User: Which surface of the target, UPF0102 protein H8K20_05310 from Oscillospiraceae, does this 88-residue minibinder cover?

Target: MKPMSGILGEVYAARFLRDRGYSLRAANFGCRFGELDIVASPSEQDDLLAVVEVKARLEGSMLRPIEAVTAQKVERIKLATRVYLQAAGLKDVQLRFDVIEVWLNEQFEVTRVEHLPNAYT

Starting binder: MEIKELVEEIFKKIEEAVRRVAKEKGLENAEEIIEEMKKEIREAEEAYLKGKKYENPLYLLIGLYLPGAPPEIVKELYEFIKKLNKGQ

Computed backbone of the complex, before any changes:
């Protein structure tokens, strides 16, 4: 079971992207290698896929905002992305790996969102 | 399950969950919450039916979060939608 903060973070990150003109292509795409939280394309850029990892944080957390996606997680995301591209029949697309950080207060209200395009390669 | 049937099941769940939690917590805006959630879900459904860029119905998740809605409703609906999608 995903914790409440993780669920709310994913939901809000998807809305955040849609509100900024992104076309959402998939959410919670899973395969044997891992999961992709959100796959989206920026407005007017259908040949660019942003593969977005969502990190939800409760205020008062000791975790730093710049805590990177681990090397192991990066490899699983890349493998899952290849599966996604094949399943979606997509060719000749640019990939961008993003992070969205969503900060929640004690009442699980969103207080801050940071979108980090090209957060890792 | 077709997207139209999925949306109808989600609407029924929204009504039940929001009214139940509103009664439990004394919330006076249950019907406003229900209508805003349905509106967001309908917009996502229309985008899905127009085609094109949405490859699975889990994008309907964008309709679940409203400022001021109890977060347990959002969690319950999230899990409900994921369960329905796995049943396809």
């Amino acid at each position: 079971m995903k914790p409440m903060s993780g669920i709310l973070g994913e939901v809000y990150a998807a809305r955040f992207l849609r509100d900024r003109g992104y076309s959402l292509r998939a959410a919670n795409f899973g395969c044997r290698f891992g999961e992709l939280d959100i796959v989206a394309s920026p407005s007017e850029q259908d040949d660019l896929l942003a593969v977005v990892e969502v990190k939800a944080r409760l205020e008062g957390s000791m975790l730093r905002p710049i805590e990177a996606v681990t090397a192991q997680k990066v490899e699983r995301i890349k493998l899952a992305t290849r599966v996604y591209l094949q399943a979606a029949g997509l060719k000749d697309v640019q990939l961008r790996f993003d992070v969205i950080e969503v900060w929640l207060n004690e009442q699980f209200e969103v207080t801050r969102v940071e979108h980090l395009p090209n957060a890792y390669t | 399950m077709e997207i139209k049937e999925l949306v109808e099941e989600i609407f029924k769940k929204i009504e039940e969950a929001v009214r139940r939690v509103a009664k439990e917590k004394g919330l006076e805006n249950a019907e406003e919450i229900i209508e805003e959630m349905k509106k967001e879900i309908r917009e996502a459904e229309e985008a899905y039916l127009k085609g094109k860029k949405y490859e699975n119905p889990l994008y309907l998740l964008i309709g679940l979060y409203l400022p001021g809605a109890p977060p347990e409703i959002v969690k319950e609906l999230y899990e409900f939608i994921k369960k329905l999608n796995k049943g396809q």

Expert: It covers a helical face running from target Met4 to Arg18, with nonpolar side chains such as Ile7 and Val11, and the neighbouring strand around Leu24 to Asn28. All structures and effects here come from computer prediction, not measurement.

User: What does p.Lys75Asn + p.Lys82Ser do to the binder?

Expert: The modelled interface deteriorates, so the parent sequence stays. In the binder's fourth helix, Lys75 lies against target Met4 and Ile7, while Lys82 grazes Asn28. Shorter polar replacements may forfeit nonpolar contact, but the variant has no reliable placement to inspect.

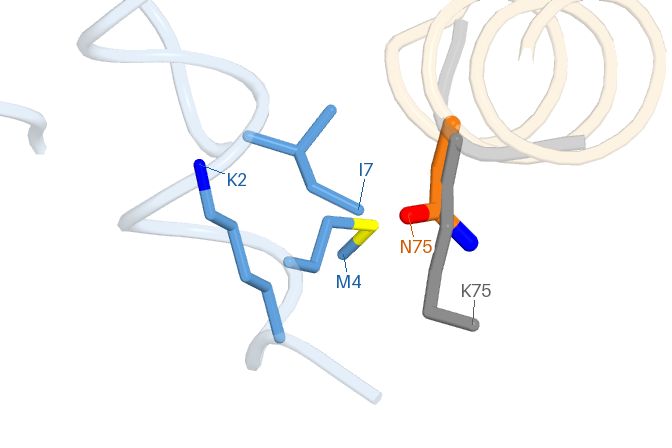
The p.Lys75Asn edit near target Met4 and Ile7, with the old side chain gray, the new one orange and target residues blue. Throughout, dashed lines are the polar contacts of just the one model drawn; the text counts only contacts that most of the models share.

User: And p.Leu58Met + p.Leu61Ile, in the third helix?

Expert: The modelled interface improves, and this becomes the parent sequence. Met58 keeps leucine's contacts with target Ala27 and Asn28. Where Leu61 only brushed Val11 and Asn28, Ile61 meets target Glu10, Val11, Ala14 and Ala27. Its branched shape may fit better, though neither edit is tested alone. Binder Tyr78 loses its Val11 contact and its hydrogen bond to Asn28.

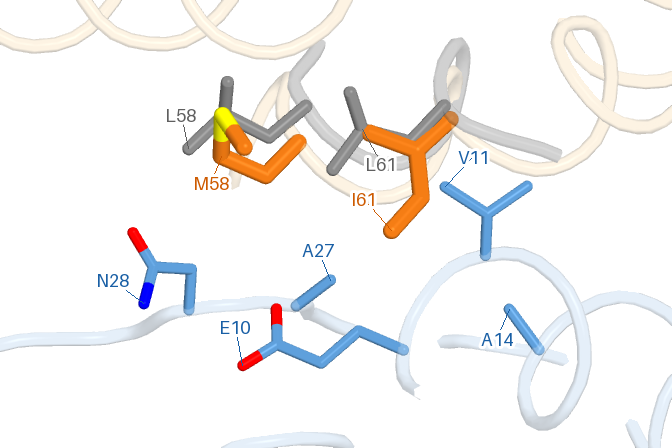
The p.Leu58Met + p.Leu61Ile edits beside target Glu10, Val11, Ala14, Ala27 and Asn28.

User: What about p.Lys82Ile?

Expert: The modelled interface is essentially unchanged, and the edit is not kept. Either side chain only skims target Asn28, suggesting a peripheral position, though binder Ile61 loses contact with Glu10.

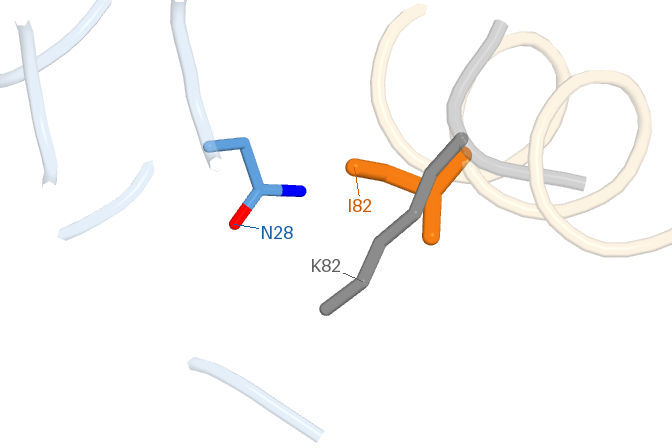
The p.Lys82Ile edit near target Asn28.

User: How does p.Met58Ala + p.Tyr78Ile fare?

Expert: The modelled interface deteriorates sharply, and the parent sequence stands. Binder Met58 covers target Ala27 and Asn28, while Tyr78 touches Ile7 and hydrogen-bonds to Glu10. Alanine lacks the reach and isoleucine the hydroxyl, so either could explain why no dependable complex emerges.

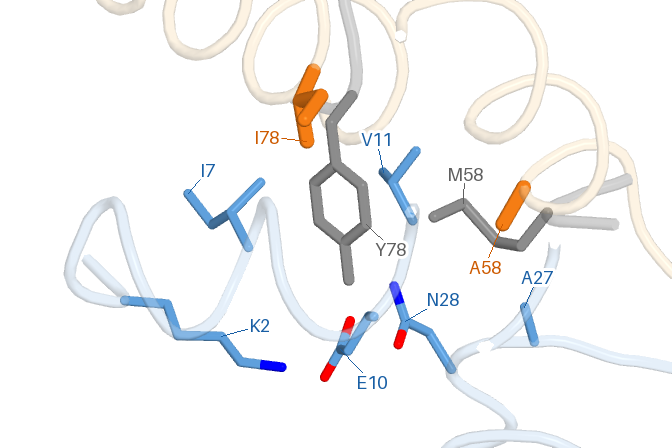
The p.Met58Ala + p.Tyr78Ile edits with target Ile7, Glu10, Ala27 and Asn28.

User: What happens with p.Tyr48Gln + p.Glu79Ala?

Expert: The variant is dropped because the modelled interface deteriorates greatly, leaving its position uncertain. Binder Tyr48, in the second helix, has no lasting target contact, and Glu79, in the fourth, just brushes Met1 and Ile7. These contacts do not explain the loss.

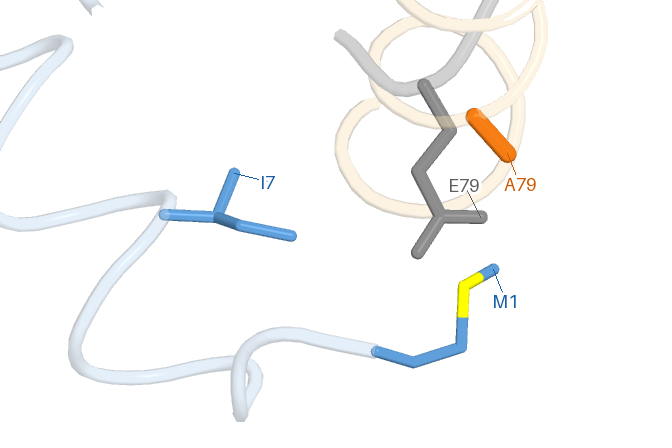
The p.Glu79Ala edit near target Met1 and Ile7, with the variant overlaid on the earlier design's pose.

User: And p.Ile62Trp + p.Lys75Trp?

Expert: Here the modelled interface deteriorates, so neither edit is retained. The tryptophans inherit the old partners: target Ala14, Arg18 and Leu24 for binder position 62, in the third helix, and Met4 and Ile7 for 75. Binder Tyr59 gains Leu24 and Arg25, but Pro71 loses Met4. The bulky rings may disturb the fit.

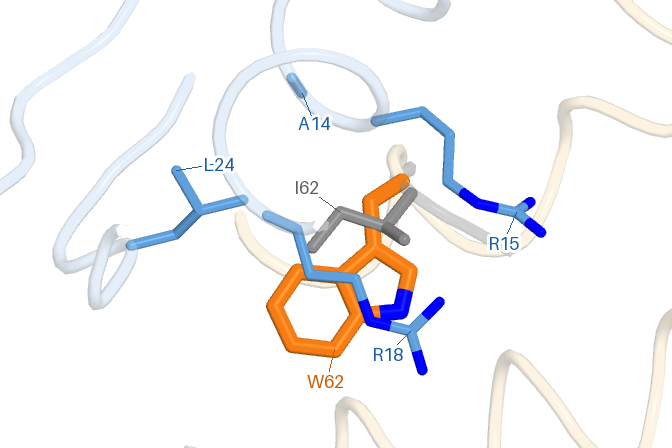
The p.Ile62Trp edit among target Ala14, Arg15, Arg18 and Leu24.

User: What does p.Asn56Tyr do?

Expert: It makes the modelled interface deteriorate severely and is discarded. Asn56, in the loop before the binder's third helix, sits against target Ala26. The variant cannot be placed with confidence, suggesting that tyrosine cannot replace a small amide beside this strand.

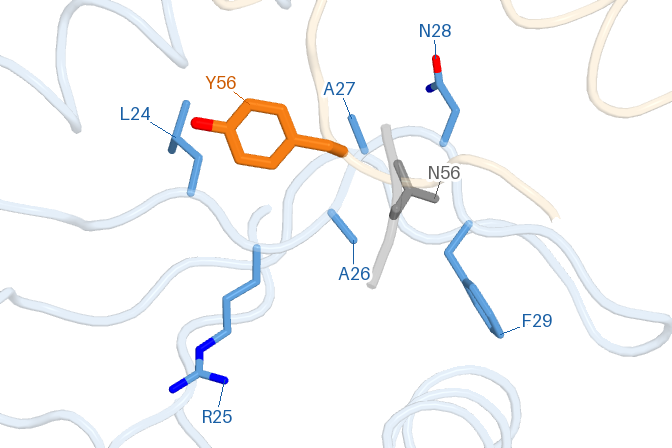
The p.Asn56Tyr edit beside the target strand from Leu24 to Phe29.

User: What about p.Tyr48Val + p.Asn56Val?

Expert: The modelled interface deteriorates steeply, leaving the parent sequence in place. Position 48 stays clear of the target, Val56 loses the Ala26 contact, and the binder shifts. Its Tyr78 regains a hydrogen bond to Asn28, but Met58 leaves Asn28 and Ile61 leaves Glu10 and Val11. Valine is small, so position 56 may need polarity too, although the other edit could contribute.

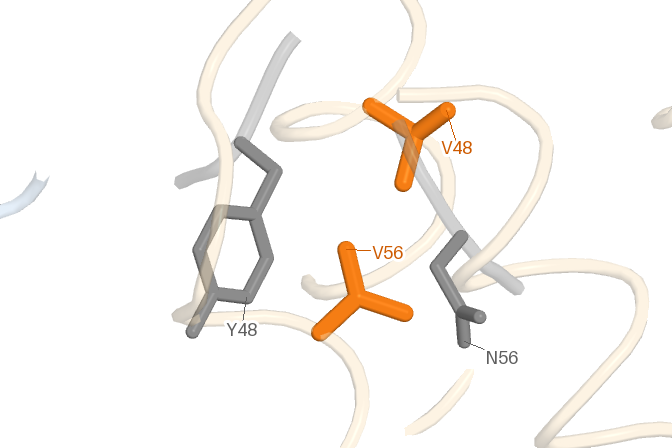
The p.Tyr48Val + p.Asn56Val edits, with the old binder overlaid on the new pose and no target residue close enough to draw.

User: And p.Lys52Tyr + p.Asn56Met?

Expert: Again the modelled interface deteriorates greatly, with no trustworthy placement, and the variant is set aside. Binder Lys52, in the same loop, has no persistent target partner, so replacing Asn56 beside Ala26 is the likelier cause.

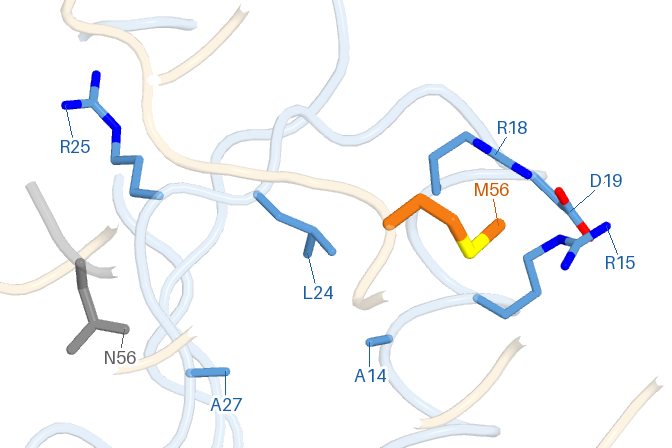
The p.Asn56Met edit with target Leu24, Arg25 and Ala27, the variant overlaid on the earlier design's pose.

User: How about p.Ile62Tyr + p.Tyr65Ala?

Expert: With this pair the modelled interface improves, giving a new parent sequence. Tyr62 adds target Arg15 to isoleucine's partners, Ala14, Arg18 and Leu24. In the following loop, Ala65 keeps the contacts with target Tyr12 and Arg15, including a backbone hydrogen bond to Arg15, and adds Val11. Binder Tyr59 gains Leu24 and Ala26, and Leu66 makes a backbone hydrogen bond to Tyr12. Moving the ring may let the surfaces settle closer, but the credit belongs to the pair.

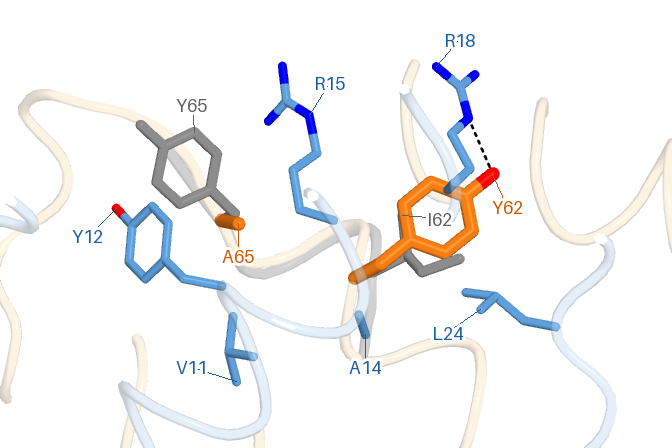
The p.Ile62Tyr + p.Tyr65Ala edits with target Val11, Tyr12, Ala14, Arg15, Arg18 and Leu24.

User: What comes of p.Glu72Lys + p.Tyr78His?

Expert: The modelled interface deteriorates markedly, so the parent sequence is retained. Position 72, in the fourth helix, loses its faint contact with target Met4. His78 still touches Ile7 and Val11 but lacks tyrosine's hydrogen bond to Glu10, perhaps because it is shorter. Binder Ile61 gains Ala14, while Pro71 loses Met4 and Leu66 its bond to Tyr12.

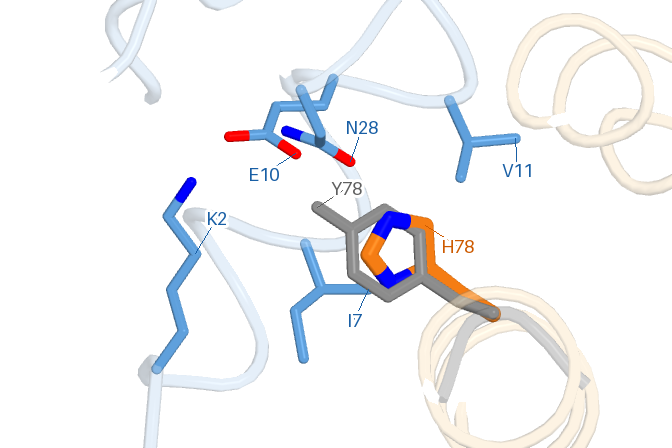
The p.Tyr78His edit near target Ile7, Glu10 and Val11.

User: And p.Lys75Pro?

Expert: The modelled interface deteriorates drastically, and the edit is rejected. No reliable complex remains. Proline probably distorts the fourth helix, besides removing the long chain that rests on target Met4 and Ile7.

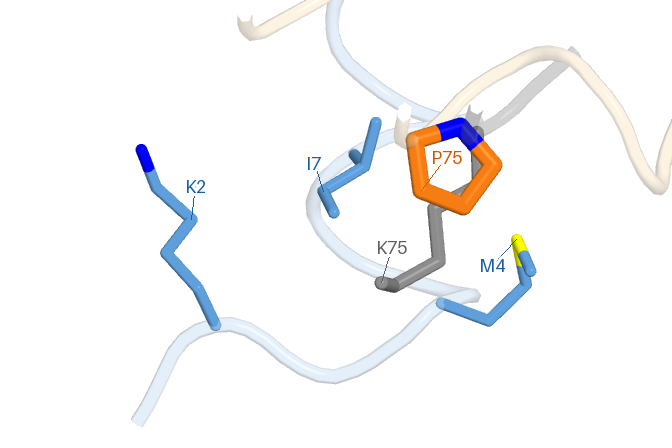
The p.Lys75Pro edit beside target Met4 and Ile7.

User: What about p.Tyr62His + p.Tyr78Ile?

Expert: The parent sequence stays, as the modelled interface deteriorates heavily and the placement becomes uncertain. Binder Tyr62 spans target Ala14, Arg15, Arg18 and Leu24, while Tyr78 meets Ile7 and Val11 and bonds to Glu10. Shrinking both plausibly undermines both patches.

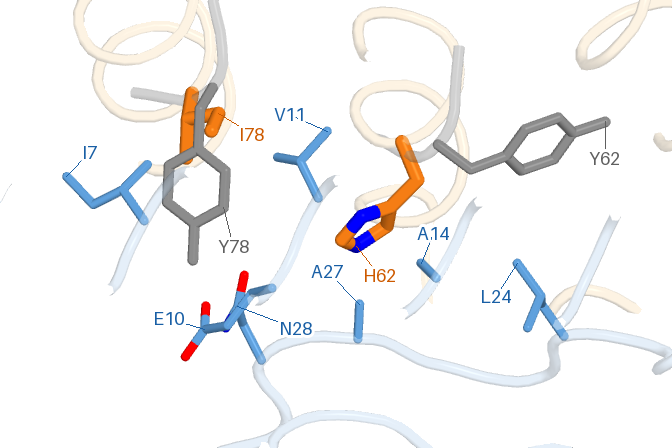
The p.Tyr62His + p.Tyr78Ile edits with target Ile7, Glu10, Val11, Ala14 and Leu24.

User: What does p.Glu40Asn do?

Expert: The modelled interface improves, and the edit joins the parent sequence. Glu40, in the second helix, by now only grazes target Arg15 and Arg18, and neutral Asn40 grazes just Arg15. Binder Glu43 loses its salt bridge to Arg18, Ala65 its backbone bond to Arg15, and Tyr78 its Val11 contact. The contacts do not account for the gain.

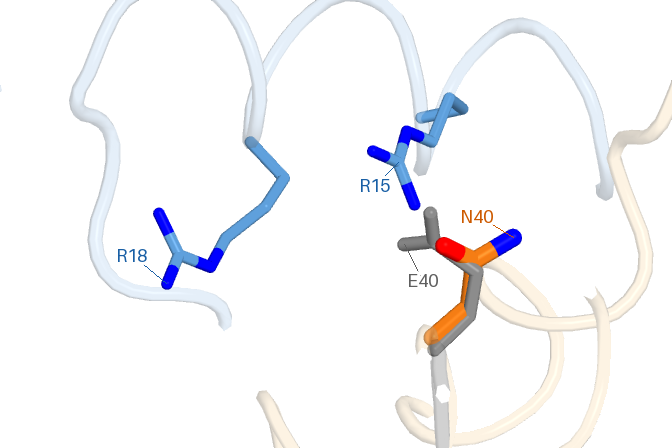
The p.Glu40Asn edit near target Arg15 and Arg18.

User: And p.Tyr62His + p.Ala65Val?

Expert: The modelled interface deteriorates substantially, so both edits are dropped. Both positions keep their neighbours, and binder Ile61 gains Ala14 and Tyr78 regains Val11. However, His62 lacks the hydrogen bond Tyr62 now makes to target Arg18. That loss, or crowding by valine against Val11, Tyr12 and Arg15, may be responsible.

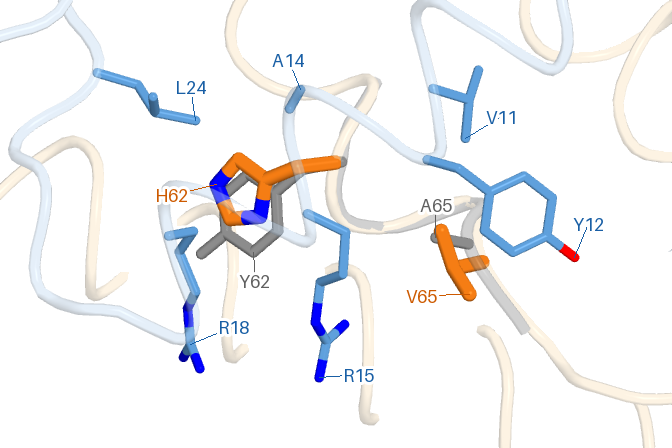
The p.Tyr62His + p.Ala65Val edits with target Val11, Tyr12, Arg15 and Arg18.

User: How does p.Tyr54Gln + p.Asn56Ile fare?

Expert: The modelled interface deteriorates sharply, and the parent sequence holds. In the binder's loop, Tyr54 skims target Arg25, while Asn56 touches Ala26, makes a backbone-to-backbone hydrogen bond with Arg25 and bonds to Ala27's backbone. Neither replacement keeps a stable contact, and binder Glu55 leaves Arg25, though Tyr78 regains Val11. Without asparagine's amide, the loop probably loses its anchor.

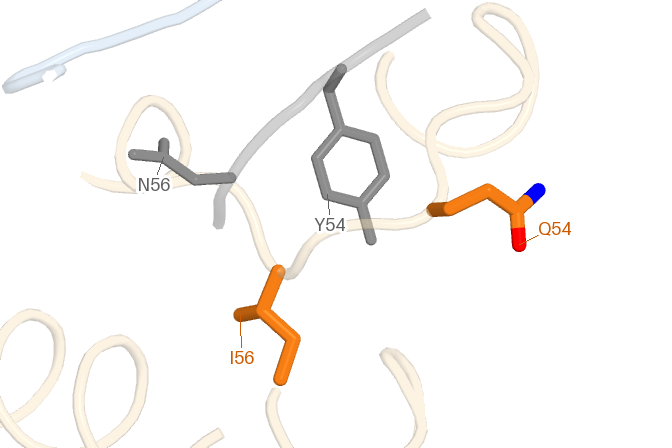
The p.Tyr54Gln + p.Asn56Ile edits, with the old binder overlaid on the new pose and no target residue within drawing range.

User: Which design is best overall?

Expert: It is the one carrying p.Glu40Asn + p.Leu58Met + p.Leu61Ile + p.Ile62Tyr + p.Tyr65Ala. Its modelled interface is confidently predicted and improves greatly on the start.

Final binder: MEIKELVEEIFKKIEEAVRRVAKEKGLENAEEIIEEMKKNIREAEEAYLKGKKYENPMYLIYGLALPGAPPEIVKELYEFIKKLNKGQ

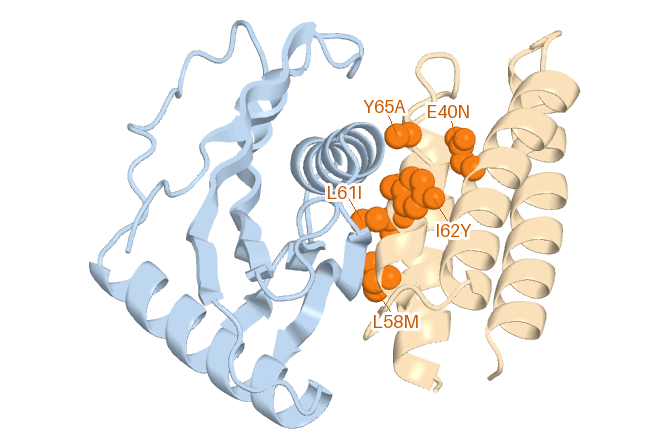
The final complex, with the target pale blue, the binder pale orange and side chains that differ from the start as orange spheres.

User: What does this target want from a binder?

Expert: Along the target strand, the predictions favor a small amide at binder position 56 to bond with the backbone, with Met58 covering Ala27 and Asn28, and Tyr59 against Leu24 and Ala26. On the target helix, they favor branched, nonpolar Ile61 by Val11, and Tyr62 reaching Arg18 paired with a small Ala65. Binder Pro71, Val74 and the long chain of Lys75 cover the patch around Met4, Ile7 and Leu8, while Tyr78 offers a hydroxyl to Glu10. At the rim, binder Glu43 pairs with Arg15, and asparagine is preferred to glutamate at 40.

The predictions argue against aromatic or nonpolar replacements for Asn56 and proline at 75. With less certainty, since these edits come in pairs, they also disfavor shrinking Met58, Tyr62, Lys75 or Tyr78, placing tryptophan at 62 and 75, and replacing Tyr48.